# A minibinder at the strand edge of an archaeal nascent polypeptide-associated complex protein

The starting design was a 93-residue minibinder that laid one strand and one helix against its target, the nascent polypeptide-associated complex protein from Archaea. Nothing was measured: all structures and effects on binding were computed.

Target sequence: MFGGNMDQMMKQMGMDMEEINAEKVEVHLSNGKKLVFKDPGLSKIEAQGKEIFQLQGNYSEEASIPEEDIELVMEKTEASREEAEKALENEGDVAAAVMSLQ

Starting binder sequence: GKKISVKIKAKTPEEFIKKLKKKIEEGVKKLSDEELIMFLILLALEVKKFFPEKGVVLFVLGTKPIDKKYRKLTFIYIFSDGTEIVISVIRPN

Structure prediction before any mutation:
């Protein structure tokens, strides 16, 4: 953990850092992709009268699938969330995903 | 030896982003993981200074393994208006 030494250095520069415990973070990008951090390092930094957040860690790239599409596939097929997501990734729309799971 | 300036002087957003990428590439080459984190925090303040009307809400240092020798680092600056700057570089493990 870099918190102790890093925290001290940041305070010397007039910044304050608070660690936020998170199990997972997803960054949804404007290009239709998301970055998934399953073991994220997340911190809140207060600097110059403003709050900013720092996220670091290993990530995977996934398609950014609307939640309503996932829910609809699950309802129509009784598939698990993971199965619905995978079908939507493979097929590209709800109707096709539902057909693939039947 | 490993000190890298975070100051960026630029007249246009295009020039700033080009210089920012160059600074990140230099930092990735020369700095340890701990030093790089502090460097990127300081760079986020420079980004905020250059784009004061947008603010910086979140900056991201993401790592994605490529193989046994290399990893991809992705740096994202996300602004309060929802726009982003994305920079990726390759770093040895």
């Amino acid at each position: 953990m870099f918190g102790g030494n890093m925290d001290q250095m940041m305070k010397q520069m007039g910044m304050d850092m608070e660690e936020i415990n998170a199990e997972k973070v997803e960054v949804h990008l404007s290009n239709g992709k998301k970055l998934v951090f399953k073991d994220p390092g997340l911190s809140k930094i207060e600097a110059q009268g403003k709050e900013i957040f720092q996220l670091q860690g290993n990530y995977s790239e996934e398609a950014s699938i609307p939640e309503e599409d996932i829910e609809l596939v699950m309802e129509k097929t009784e598939a698990s969330r993971e199965e619905a997501e995978k079908a939507l990734e493979n097929e590209g729309d709800v109707a096709a995903a539902v057909m693939s799971l039947q | 030896g490993k000190k890298i300036s975070v100051k960026i002087k630029a007249k246009t957003p295009e020039e700033f982003i080009k210089k920012l990428k160059k600074k990140i590439e230099e930092g990735v080459k020369k700095l340890s993981d701990e030093e790089l984190i502090m460097f990127l925090i300081l760079l986020a303040l420079e980004v905020k200074k250059f784009f004061p009307e947008k603010g910086v809400v979140l900056f991201v240092l993401g790592t994605k393994p490529i193989d046994k020798k290399y990893r991809k680092l992705t740096f994202i600056y996300i602004f309060s208006d929802g726009t982003e700057i994305v920079i990726s570089v390759i770093r040895p493990n």

The binder's first strand paired through backbone hydrogen bonds with target Phe53, Leu55, Gly57 and Tyr59. Its second helix covered a nonpolar surface including target Met6, Met9, Met13 and Ile45, while its third strand reached target Leu29 and Ser30. Below, residues belong to the binder unless assigned to the target.

## The helix face and the paired strand

Trial 1 made Leu45Phe, and of the two, the starting design and the variant, neither was predicted to bind better. Leucine had met target Ala47 from the second helix; the ring also reached target Met15, Ile45, Lys50 and Ile52. Wider contact brought no evident advantage, and leucine stayed.

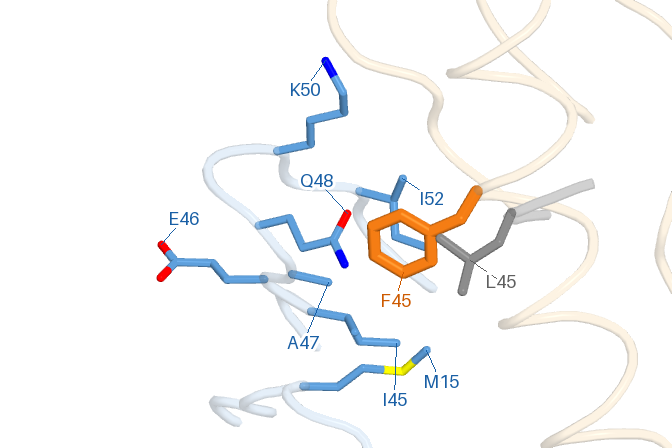
Leu45Phe near target Met15, Ile45, Ala47, Lys50 and Ile52, with the old side chain gray, the new orange and target residues blue. Here and below, any dashes link polar atoms that lie close in one sampled model; a bond that most other predictions lack is treated as absent in the text.

Trial 2, Lys72Leu, left affinity about the same in silico and was set aside. Either side chain at this second-strand position only grazed target Tyr59.

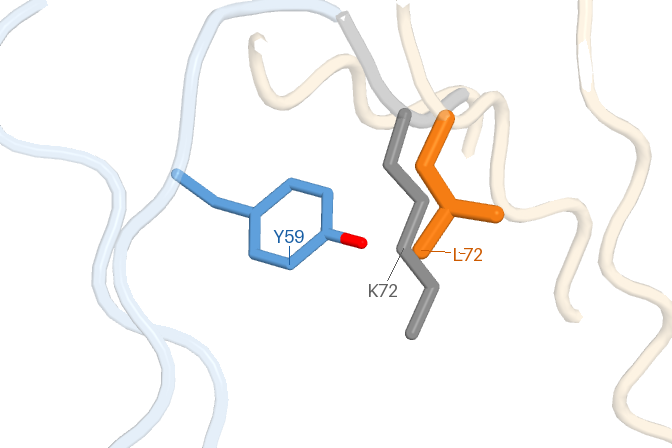
Lys72Leu beside target Tyr59.

Once Val56Leu and Leu61Lys were made in trial 3, the predicted interaction was undermined, and both were dropped. Loop residue Val56 had lacked a lasting partner, whereas the Leu61 backbone had bonded to target Leu55 and Gly57. The variant could not be placed reliably, so its contacts offered no explanation, and neither substitution could be blamed alone.

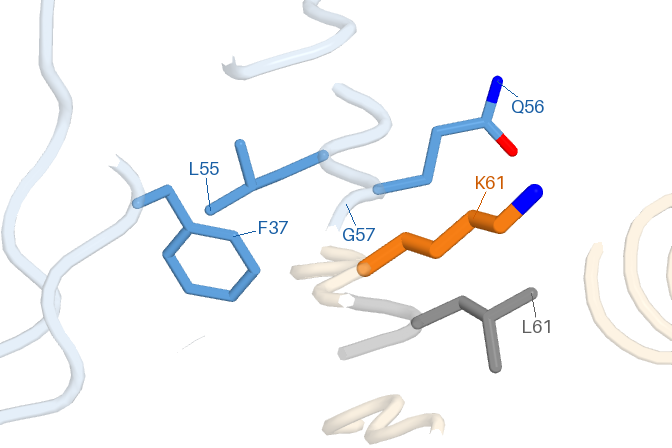
Leu61Lys, laid onto the earlier pose, near target Phe37, Leu55, Gln56 and Gly57.

In trial 4, the Glu34Gln variant's modelled affinity was seemingly that of the starting design. Glutamate in the second helix had skimmed target Met6; glutamine hydrogen-bonded to target Asn5 and touched target Met9. Met38 meanwhile traded target Met6 for Met13, so the changes may have balanced. Glutamate stayed.

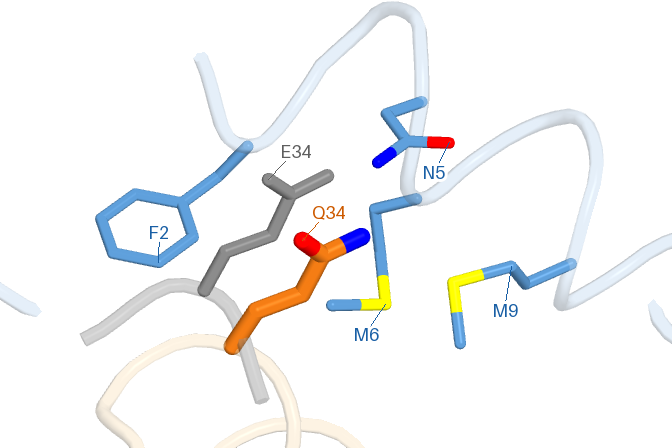
Glu34Gln among target Phe2, Asn5, Met6 and Met9.

Computationally, the binder carrying Phe59Ala in trial 5 bound far more favorably, becoming the best design so far. Phenylalanine, in the paired strand, had rested against target Gln54, with backbone bonds to target Phe53 and Leu55. Alanine instead lay against target Leu55 in a shifted pose. Ala44 and Val56 reached target Ile52, and Val56 replaced Val57 in bonding to target Phe53. The bulky ring had plausibly hindered the fit between the two proteins.

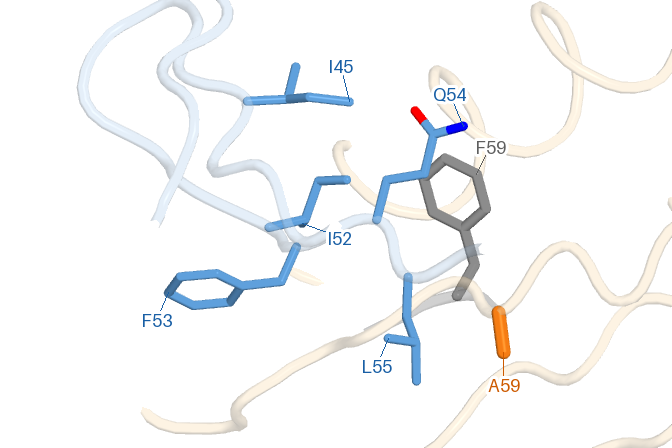
Phe59Ala beside target Ile45 and Ile52 through Leu55.

## The helices and the third strand

Trial 6 introduced Lys21Glu, and between the best design so far and this variant, neither emerged as the better predicted binder. Neither residue engaged the target from the first helix, and the charge reversal was not kept.

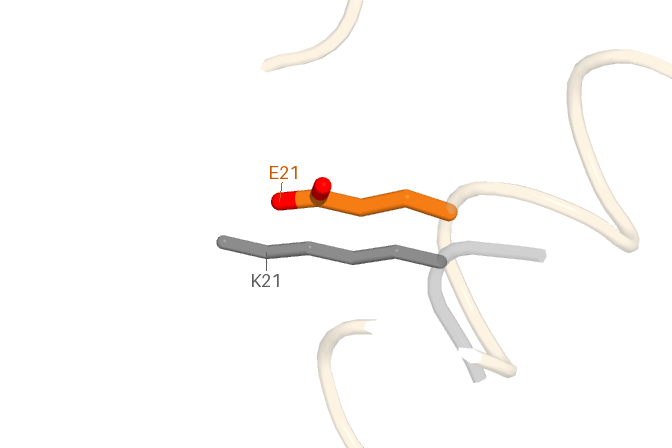
Lys21Glu, with the old binder laid onto the new pose and no target residue close enough to draw.

Trial 7, Glu34Leu, lowered affinity in silico and was discarded. Glutamate now lay against target Phe2, but leucine found no steady partner, and contacts elsewhere with target Leu35 and Ser30 disappeared. Since glutamine had earlier been tolerated, this position may prefer a polar side chain.

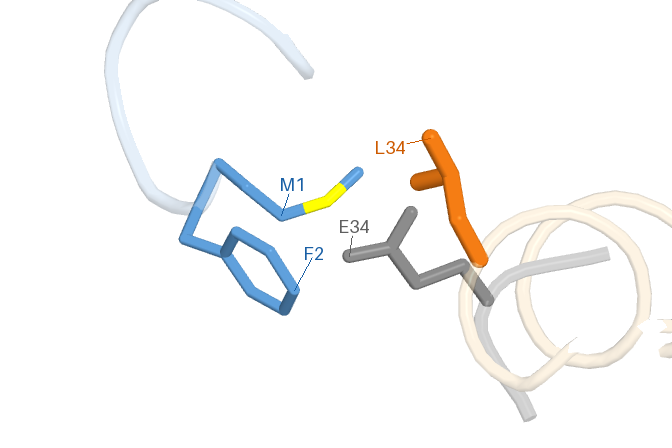
Glu34Leu near target Met1 and Phe2.

Once Val86Glu was made in trial 8, the modelled interaction was strengthened, and the substitution joined Ala59 in the best design so far. Valine on the third strand had made no lasting contact; the longer, negatively charged glutamate formed a salt bridge with target Lys33. The pose shifted, bringing Ile37 to target Gln56 and Ile41 to target Gln54, and restoring the backbone bond from Val57 to target Phe53. Ala44 and Val56 left target Ile52. The charge pair probably helped anchor this arrangement.

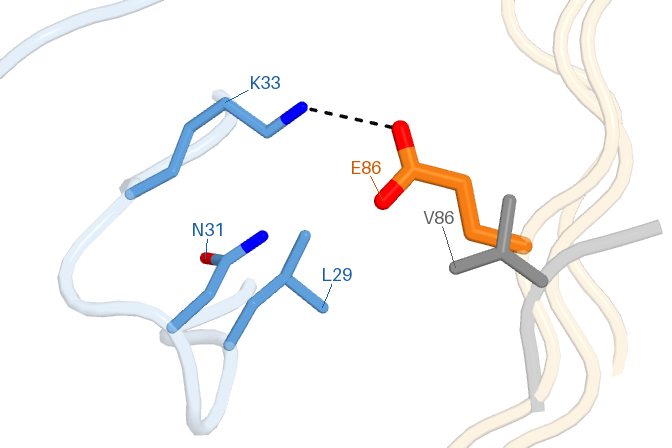
Val86Glu near target Leu29, Asn31 and Lys33.

## Across the binder's sheet

In trial 9, the variant with Ala59Gln and Glu84Met appeared to have far lower predicted affinity and was rejected. Gln59 retained the backbone bonds that alanine by then made with target Phe53 and Leu55, adding a hydrogen bond to target Gln54. Met84 still touched target Leu29 but lost glutamate's hydrogen bonds to target Ser30. Renewed bulk at 59, lost polar bonding at 84, or both could have been responsible.

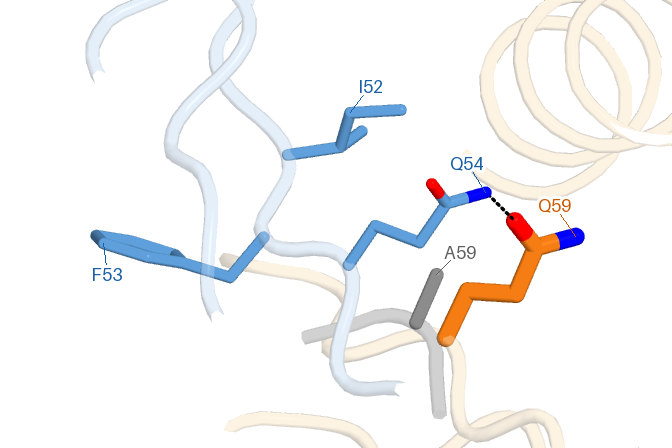
Ala59Gln beside target Ile52, Phe53 and Gln54.

The binder carrying Val60Met and Thr63Glu in trial 10 was computed to bind far less favorably, and neither was kept. Methionine extended valine's contacts with target Phe37 and Leu55 to target Leu35 and Tyr59. Glu63, however, lost threonine's backbone bonds to target Gly57 and Tyr59, and the salt bridges from Lys64 and Lys72 to target Glu61 vanished. The strand's end may have loosened, although the two substitutions were not separated.

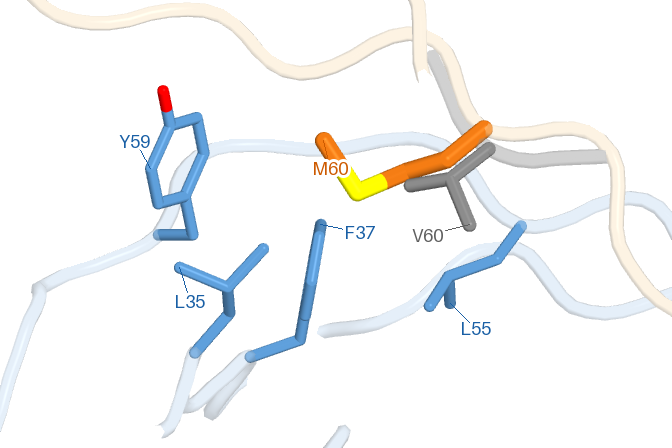
Val60Met among target Leu35, Phe37, Leu55 and Tyr59.

Trial 11 made Leu61Gln, and of the two designs, the best so far remained much the better predicted binder. Both residues formed backbone bonds with target Leu55 and Gly57, so the contacts did not explain the loss. Together with the earlier variant containing Lys61, it suggested a preference for a nonpolar side chain here.

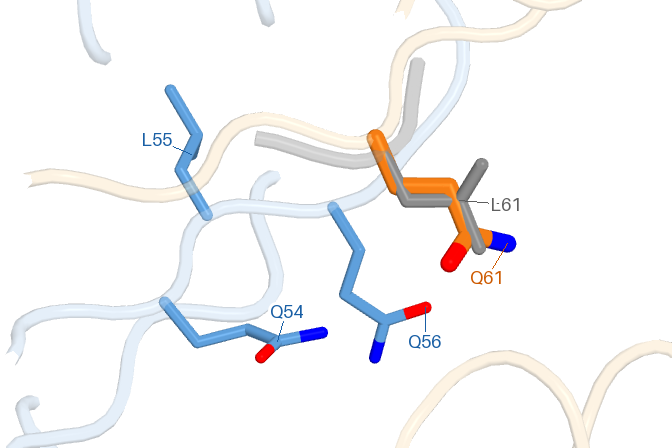
Leu61Gln beside target Gln54, Leu55 and Gln56.

Trial 12, Glu86Gln, sharply lowered affinity in silico, so glutamate stayed. The salt bridge to target Lys33 disappeared, and the pose shifted back toward the contacts seen with Val86. Because glutamine closely matches glutamate in size but is neutral, the comparison pointed to charge as the useful property.

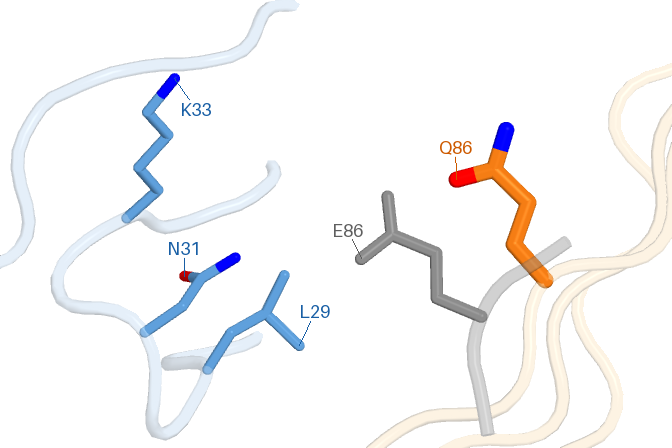
Glu86Gln near target Leu29, Asn31 and Lys33.

## The second helix and the strand ends

Once Lys48Tyr was made in trial 13, the predicted interaction was essentially preserved. Lysine had lain against target Lys50 from the second helix; tyrosine also reached target Ile52, while Met38 lost target Met9. As at position 45, an aromatic ring offered no clear gain and was not adopted.

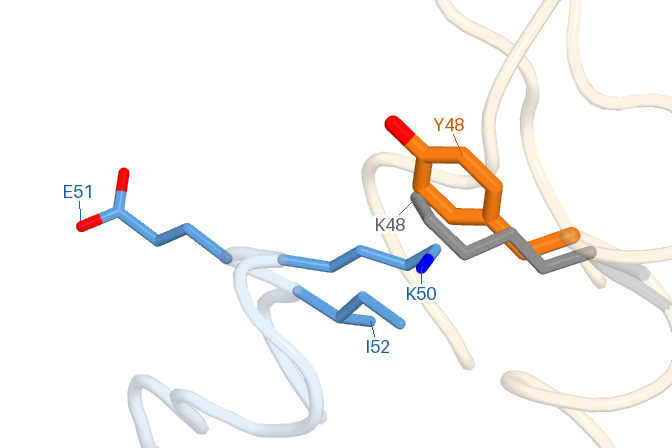
Lys48Tyr beside target Lys50, Glu51 and Ile52.

In trial 14, the variant with Thr63Val and Glu84Ala seemingly had lower modelled affinity and was dropped. Val63 kept the backbone bond to target Gly57 but lost that to target Tyr59. Ala84, short and nonpolar, gave up target Leu29 and Ser30, and both salt bridges to target Glu61 were lost. Either substitution could have contributed.

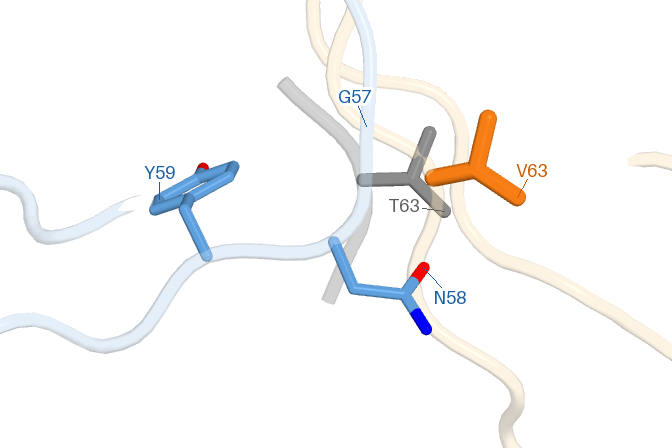
Thr63Val beside target Gly57, Asn58 and Tyr59.

Computationally, the binder carrying Glu35Leu in trial 15 bound comparably to the best design so far. Glutamate in the second helix had lacked a steady partner, and leucine only brushed target Met9, probably burying too little surface to matter. Glutamate remained.

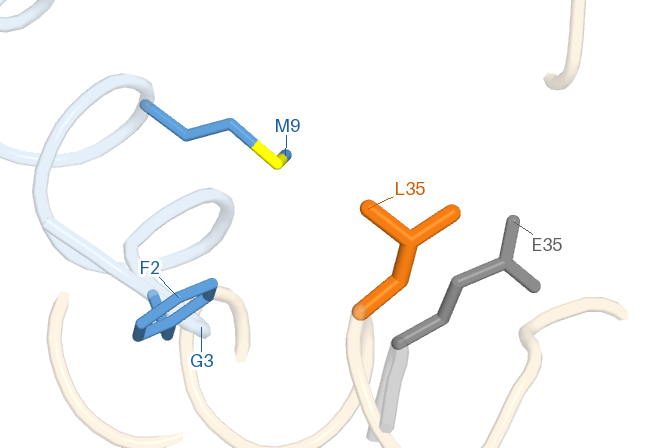
Glu35Leu near target Phe2, Gly3 and Met9.

Trial 16 combined Leu40Asn and Val57Leu, and of the two designs, the variant was the better predicted binder, so both substitutions were kept. In the second helix, Leu40 had grazed target Gln54 and Leu55, and asparagine grazed only the former. Leu57 preserved the backbone bond to target Phe53 and extended to target Ile52, while Lys64 gained contact with target Glu61. Added nonpolar contact at 57 was a plausible cause, but neither substitution was tried alone.

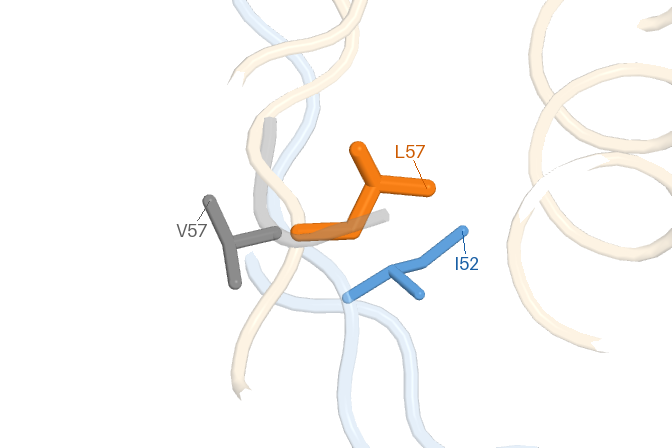
Val57Leu beside target Ile52.

## The assembled interface

The best design overall carried Leu40Asn, Val57Leu, Phe59Ala and Val86Glu, and was predicted to bind far better than the start. Its interface was modelled with confidence, although the salt bridge from Glu86 to target Lys33 was not among its steady contacts.

Final binder sequence: GKKISVKIKAKTPEEFIKKLKKKIEEGVKKLSDEELIMFNILLALEVKKFFPEKGVLLAVLGTKPIDKKYRKLTFIYIFSDGTEIEISVIRPN

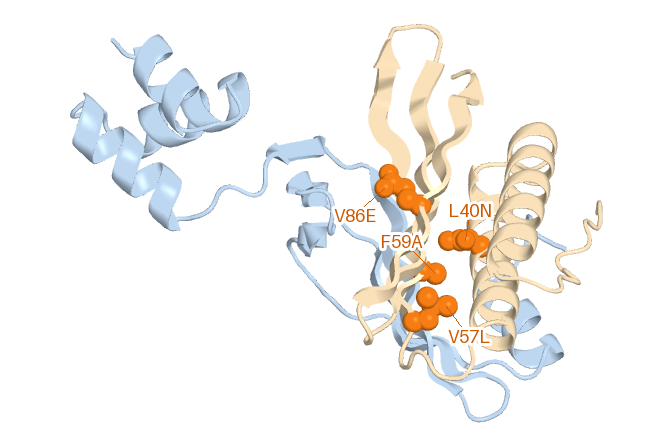
The final complex, with the target pale blue, the binder pale orange and side chains differing from the start as orange spheres.

The predictions favored a binder strand paired along target Phe53 to Tyr59, with small alanine at 59 and nonpolar leucine at 61. The preferred strand also kept Val60 against target Phe37 and Leu55, retained Thr63, and carried Leu57, the last in company with Asn40 on the helix. Nonpolar Ile37, Met38, Ile41, Leu42 and Leu45 covered the target's methionine-rich helix and neighboring strands.

Around this core, the predictions favored complementary polar groups: a negative charge at 86 near target Lys33, Glu84 hydrogen-bonded to target Ser30, and lysines at 64 and 72 facing target Glu61. They argued against bulk at 59, polar residues at 61, leucine at 34, a neutral residue at 86, and combinations that disturbed the bonds at 63 or 84. Aromatic rings at 45 and 48 added contacts without improving predicted affinity.